Scientist: The target is a DinB-like domain-containing protein from Streptomyces, possibly just one domain of it: MTETAVTPYPEAPAEIAAAVLDRIEANQAAFNMYYWAHLPESRQLDPDAEPACGTTLCAAGWVAHLTGWTLVHLPEDQDEEVIGRDADGREYSSYTNVFAEKGDHRRFIGDVARDALRLADTETFWDAPAEKALSRLRAIAGR

The starting design is an 87-residue minibinder: RRKLSKAQEESLYNFIMMMAEDVGEENVDQEIADEVIDLVVDKLGDETAKYVPPGGAIDSKKVISALEEVFEELGFTELAELAKKLR

Here is the predicted structure of the unmutated complex.
Amino acid sequence: MTETAVTPYPEAPAEIAAAVLDRIEANQAAFNMYYWAHLPESRQLDPDAEPACGTTLCAAGWVAHLTGWTLVHLPEDQDEEVIGRDADGREYSSYTNVFAEKGDHRRFIGDVARDALRLADTETFWDAPAEKALSRLRAIAGR
Amino acid sequence: RRKLSKAQEESLYNFIMMMAEDVGEENVDQEIADEVIDLVVDKLGDETAKYVPPGGAIDSKKVISALEEVFEELGFTELAELAKKLR
């Protein structure tokens, strides 16, 4: 059944970056490096859903969305504990109202995107301005 | 006094510097950015850490509003306007 072959999420960093660039080029209004994931209407973006009007994701948010993660943006008074991993591989936790989920795993969007693109901790660019972030994505995509 | 981890301080610092680069503000150096962070922490108290995850983007209207207020207080009008757009 073709539904069981639900469009496989890209796994290679170059394919992921290209998919992200294609989505941003098609809808630049949904791209914003200032927010991990801004979901004003639905509070949640499933990986198989189209972003609602007013939704913006940063580069890491688009990576997470296009690699099968549900993005969650709760009201600020409803934060949840999220587990991250620092550069030394040690777990830490923080409370936040914006994160990614897959199954019973709840992670920082930046960590998900770092892992998906196979970036070292020193190679991430989630704090870069939009033009620099797009340049980094093009380099990963080979474009 | 500050209730942020080093990683959270770095995230807020990098966010401020990204804002400054976007508007072409050349007068925000590390000393000024540290003052901005101190003032944001003064405004939000213990809640600041709750809304500053390590690693980049600041997805909090409370932190963005505090940044707007601080930039207004320090006379960085273009940065305050950017913060207002981000709310």

Where do they meet?

Colleague: Binder Phe15, Met18, Met19, Asp22 and Leu86 gather around target Tyr34. A binder loop lies against target Tyr35, Trp36 and Tyr92, while binder Asn14 hydrogen-bonds to target Asp127. These complexes are modeled, and every binding outcome is a prediction rather than a measurement.

Scientist: What does L86F do in the binder's last helix?

Colleague: It is predicted to bind worse. Leucine rests on target Tyr34, with a backbone hydrogen bond to target Tyr35. The ring may be too bulky there, but this variant has no reliable pose to confirm that.

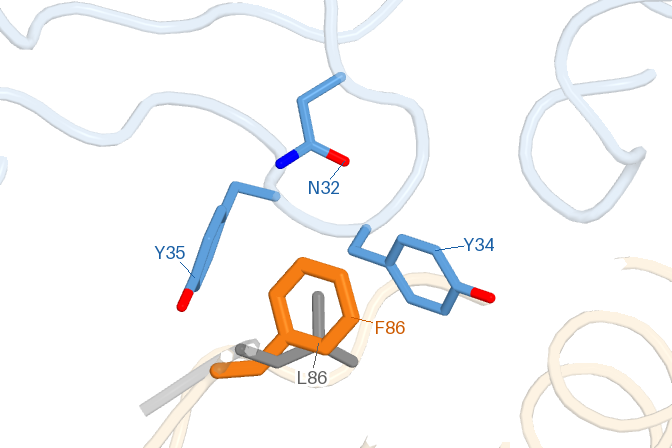
L86F beside target Asn32, Tyr34 and Tyr35, with the old side chain gray, the new one orange and target residues blue. These views use one predicted model apiece and draw its polar contacts as dashes; some don't hold up in repeat predictions, and the text doesn't count them.

Scientist: And L82P, in the same helix?

Colleague: Predicted binding is far weaker. Binder Leu82 only grazes target Tyr34, so proline probably acts by disrupting the helix, though the variant's placement is uncertain.

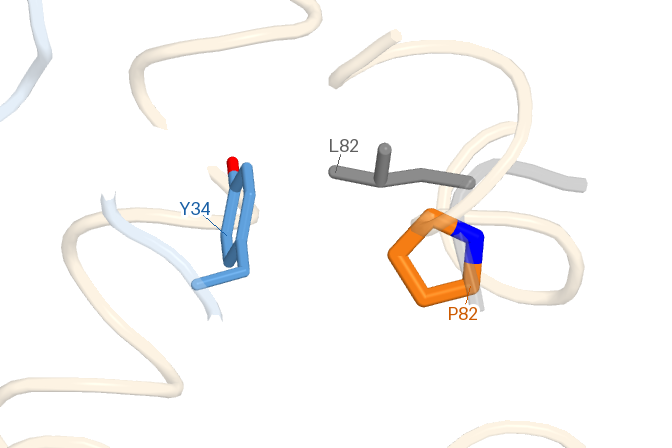
L82P laid onto the earlier design's pose, near target Tyr34.

Scientist: What about P54W with I58V, in the loop?

Colleague: The prediction is about level. Tryptophan extends proline's contact with target Tyr92 to a patch including Trp36 and Phe108, while binder position 58 stays peripheral. Hydrogen bonds to target Glu76 disappear, perhaps offsetting the added packing.

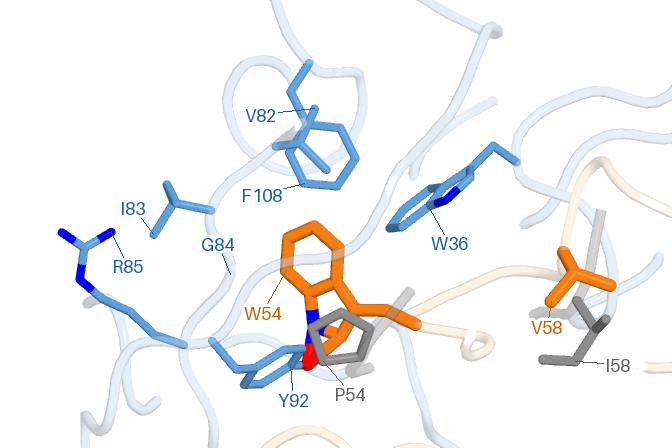
The P54W and I58V variant, with target residues including Trp36, Tyr92 and Phe108.

Scientist: Suppose Y51F, in the third helix, accompanies L86F?

Colleague: That comes out far behind the starting design in the prediction. Binder Tyr51 originally leans on target Glu76, and phenylalanine removes its hydroxyl. The pair fares worse than L86F alone, but without a dependable pose the contacts cannot say why.

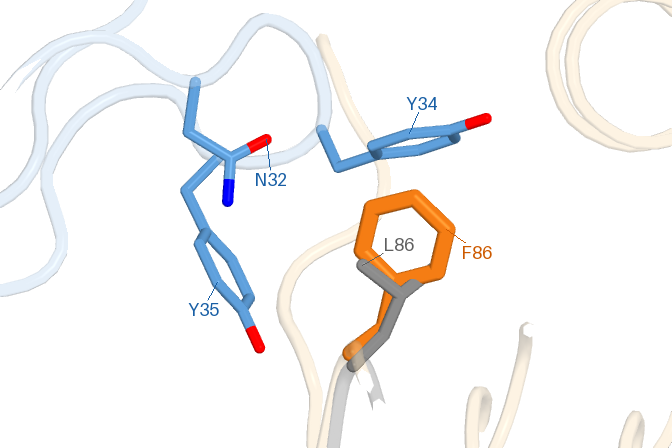
L86F from the paired variant, laid onto the earlier pose beside target Asn32, Tyr34 and Tyr35.

Scientist: How does V52I fare in the loop?

Colleague: It is predicted to bind far better, and becomes the incumbent, the design to beat. Valine has no steady target contact, whereas isoleucine's backbone hydrogen-bonds to target Ser94. Binder Ser5, Ala7 and Gln8 also meet target Tyr92, while hydrogen bonds to target Glu76 go. Since the new bond uses the backbone, the extra carbon may help indirectly, by changing how the loop settles.

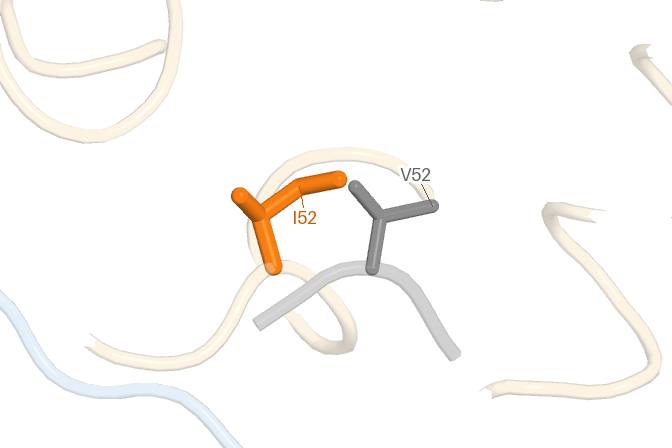
V52I, with no target residue close enough to be drawn.

Scientist: What if P53I in the loop and I64K in the fourth helix are added?

Colleague: Together they are predicted to improve binding, and both carry forward. Proline touches target Trp36 and Phe108; isoleucine keeps Phe108 and reaches target Tyr92, Ser94 and Thr96, plausibly suiting that partly aromatic surface. Binder position 64, previously without steady contact, now donates a hydrogen bond to the backbone of target Tyr34. Neither replacement can be credited alone.

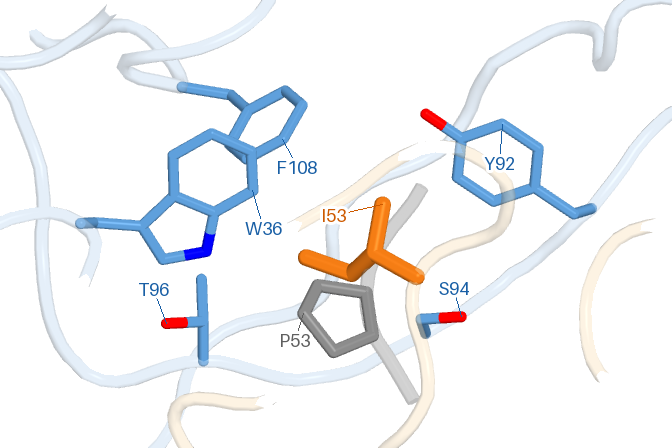
P53I among target Trp36, Tyr92, Ser94, Thr96 and Phe108.

Scientist: And D59S, further along the loop?

Colleague: That is predicted to be harmful. Aspartate sits against target Tyr35 and Trp36 and hydrogen-bonds to the latter's backbone. Serine only brushes the target, perhaps being too short to substitute, and binder Lys64 loses its hydrogen bond too.

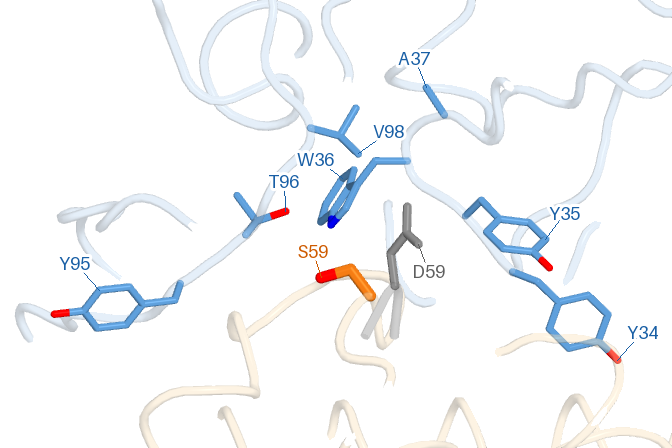
D59S with target residues including Tyr35, Trp36, Tyr95 and Thr96.

Scientist: What happens with G56H in that loop?

Colleague: It is predicted to impair binding severely. Glycine makes only glancing contact, whereas histidine presses on target Trp36, Phe108 and Trp126. However, binder Ala57 loses its packing against target Tyr35 and Trp36. The added bulk seems to displace its neighbors.

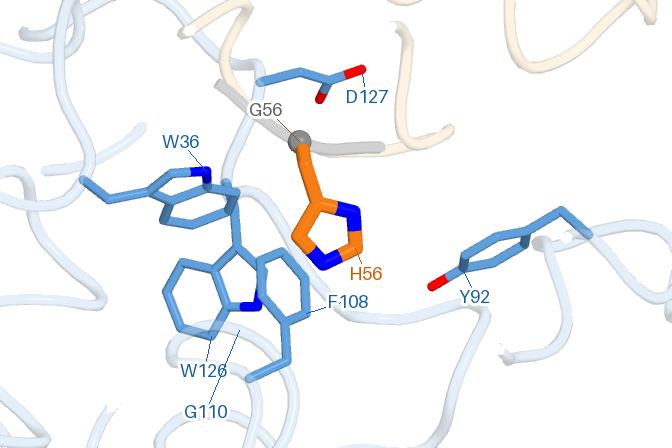
G56H with target residues including Trp36, Phe108, Trp126 and Asp127.

Scientist: And A57P, next door?

Colleague: Predicted binding is stronger, making this the incumbent. Alanine contacts target Tyr35 and Trp36, and proline adds Tyr34. Lacking an amide hydrogen, proline cannot donate a backbone hydrogen bond, and the one to target Trp126 disappears. Fuller nonpolar contact with the rings may outweigh that loss. Binder Asp59 also gains a hydrogen bond to target Thr96.

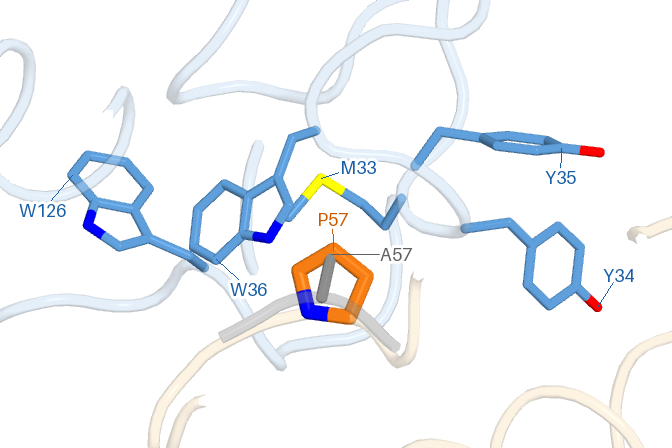
A57P beside target Met33, Tyr34, Tyr35, Trp36 and Trp126.

Scientist: How about F15L in the first helix with I53H in the loop?

Colleague: The pair is predicted to bind far worse. Leucine preserves phenylalanine's contact with target Tyr34, but histidine keeps only target Phe108, losing Tyr92 and Thr96. The backbone bond to target Ser94 goes too. A polar ring may fit this surface poorly, although F15L could share the blame.

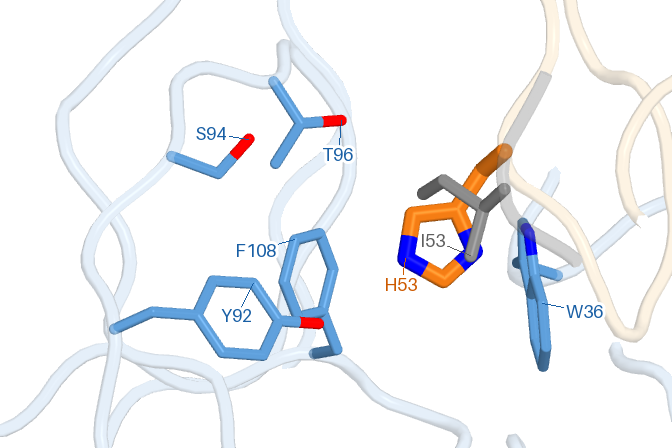
I53H among target Trp36, Tyr92, Ser94, Thr96 and Phe108.

Scientist: What does N14L do in the first helix?

Colleague: It is predicted to be harmless, and the incumbent stays. Leucine still touches target Asp127 but cannot form asparagine's hydrogen bond. Binder Ser11 picks one up with that aspartate, possibly compensating.

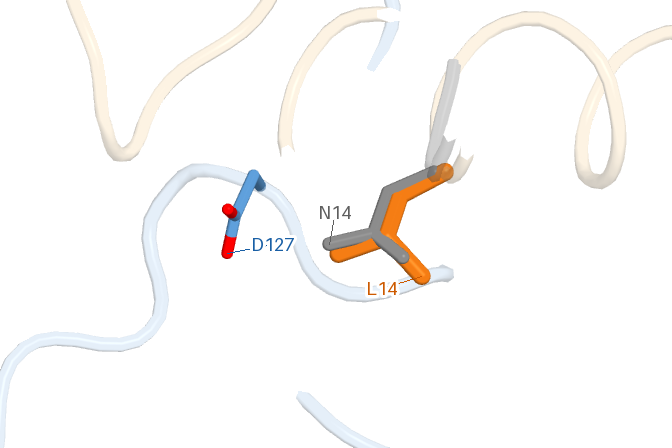
N14L beside target Asp127.

Scientist: And I52V together with L86I?

Colleague: Predicted binding hardly moves, so neither is kept. At binder position 86, isoleucine reproduces leucine's contacts with target Tyr34 and Tyr35. Valine retains the backbone bond to target Ser94, suggesting that the remodeled loop no longer needs isoleucine to make it.

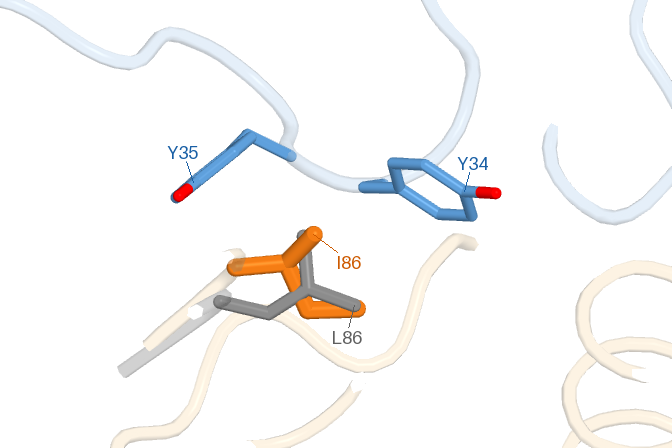
L86I against target Tyr34 and Tyr35.

Scientist: What about K50R, in the third helix?

Colleague: It ties with the incumbent in the prediction. Both long, positive side chains lie against target Tyr95, and the backbone-to-backbone hydrogen bond with that residue persists.

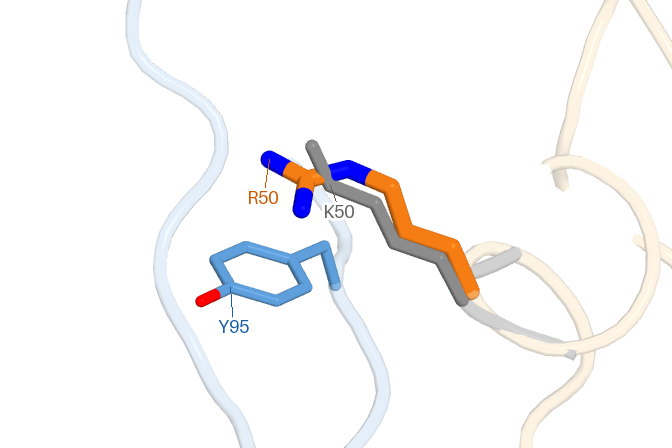
K50R alongside target Tyr95.

Scientist: And its neighbor, Y51N?

Colleague: Predicted binding is about the same. Tyrosine rests on target Tyr95, whereas asparagine makes no lasting contact. Either that packing matters little, or a new backbone bond from binder Ala49 to target Ser94 makes up for it.

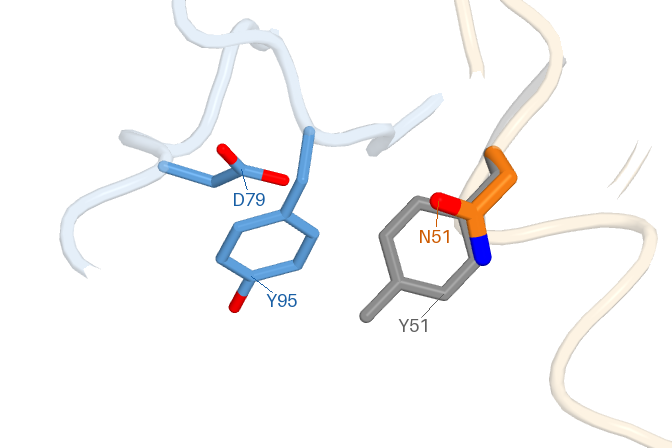
Y51N near target Asp79 and Tyr95.

Scientist: How does K61R do in the fourth helix?

Colleague: It is predicted to be neutral. Arginine loses lysine's packing against target Glu76 but keeps the salt bridge, as befits the shared positive charge.

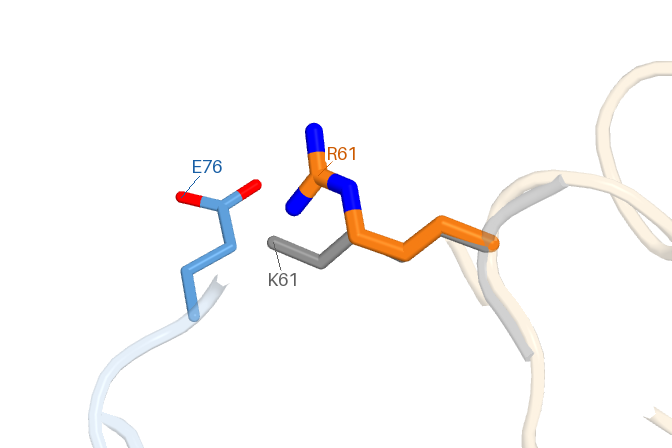
K61R beside target Glu76.

Scientist: And P57V, back in the loop?

Colleague: It comes out roughly even in the prediction, so proline stays. Valine covers the same three target rings, adds target Cys58 and restores the backbone bond to target Trp126, while binder Asn14 and Asp59 lose hydrogen bonds. Compact nonpolar bulk may therefore matter more here than proline's rigidity.

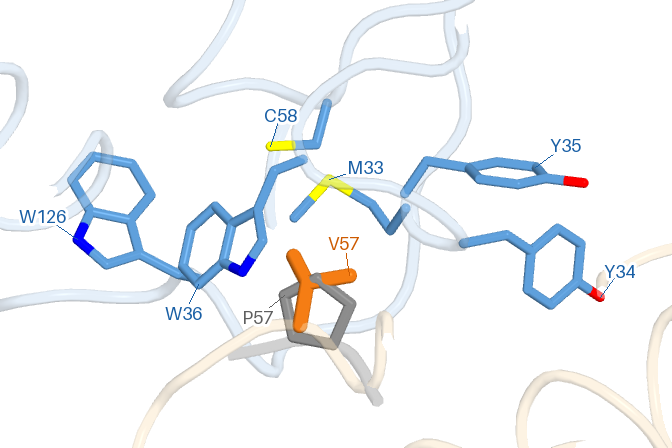
P57V with target residues including Tyr34, Tyr35, Trp36, Cys58 and Trp126.

Scientist: Which design is best overall?

Colleague: The one carrying V52I, P53I, A57P and I64K. It is predicted to bind far better than the start, with a confidently modeled interface: RRKLSKAQEESLYNFIMMMAEDVGEENVDQEIADEVIDLVVDKLGDETAKYIIPGGPIDSKKVKSALEEVFEELGFTELAELAKKLR

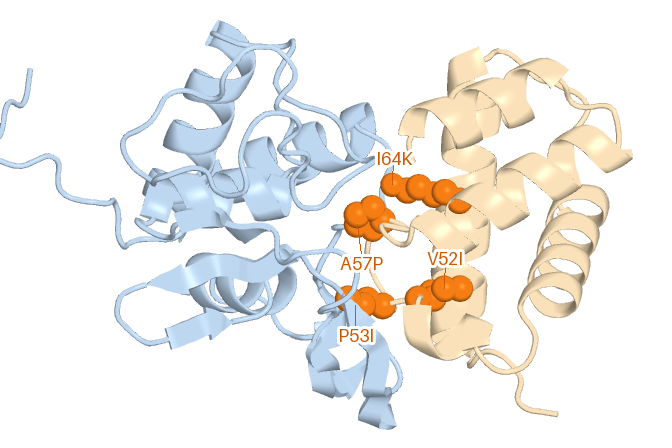
The final complex, with the target pale blue, the binder pale orange and the side chains that differ from the start as orange spheres.

Scientist: So what does this target want from a binder?

Colleague: The predictions favor nonpolar cover for target Tyr34 from binder Phe15, Met18 and leucine or isoleucine at 86, with Asp22 supplying a hydrogen bond. In the binder loop, they favor isoleucine at 53 against target Tyr92, Thr96 and Phe108, glycine at 56, proline or valine at 57 against target Tyr34, Tyr35 and Trp36, and aspartate at 59. The backbone at binder positions 50, 52 and 55 bonds to target Tyr95, Ser94 and Asp127, respectively, and either lysine or arginine at binder position 61 pairs with target Glu76.

They disfavor histidine at binder position 56, serine at 59, proline in the helix at 82, phenylalanine at 86, and F15L combined with I53H. Extra contact appears to help only when the rest of the loop stays seated on the target's aromatic rings.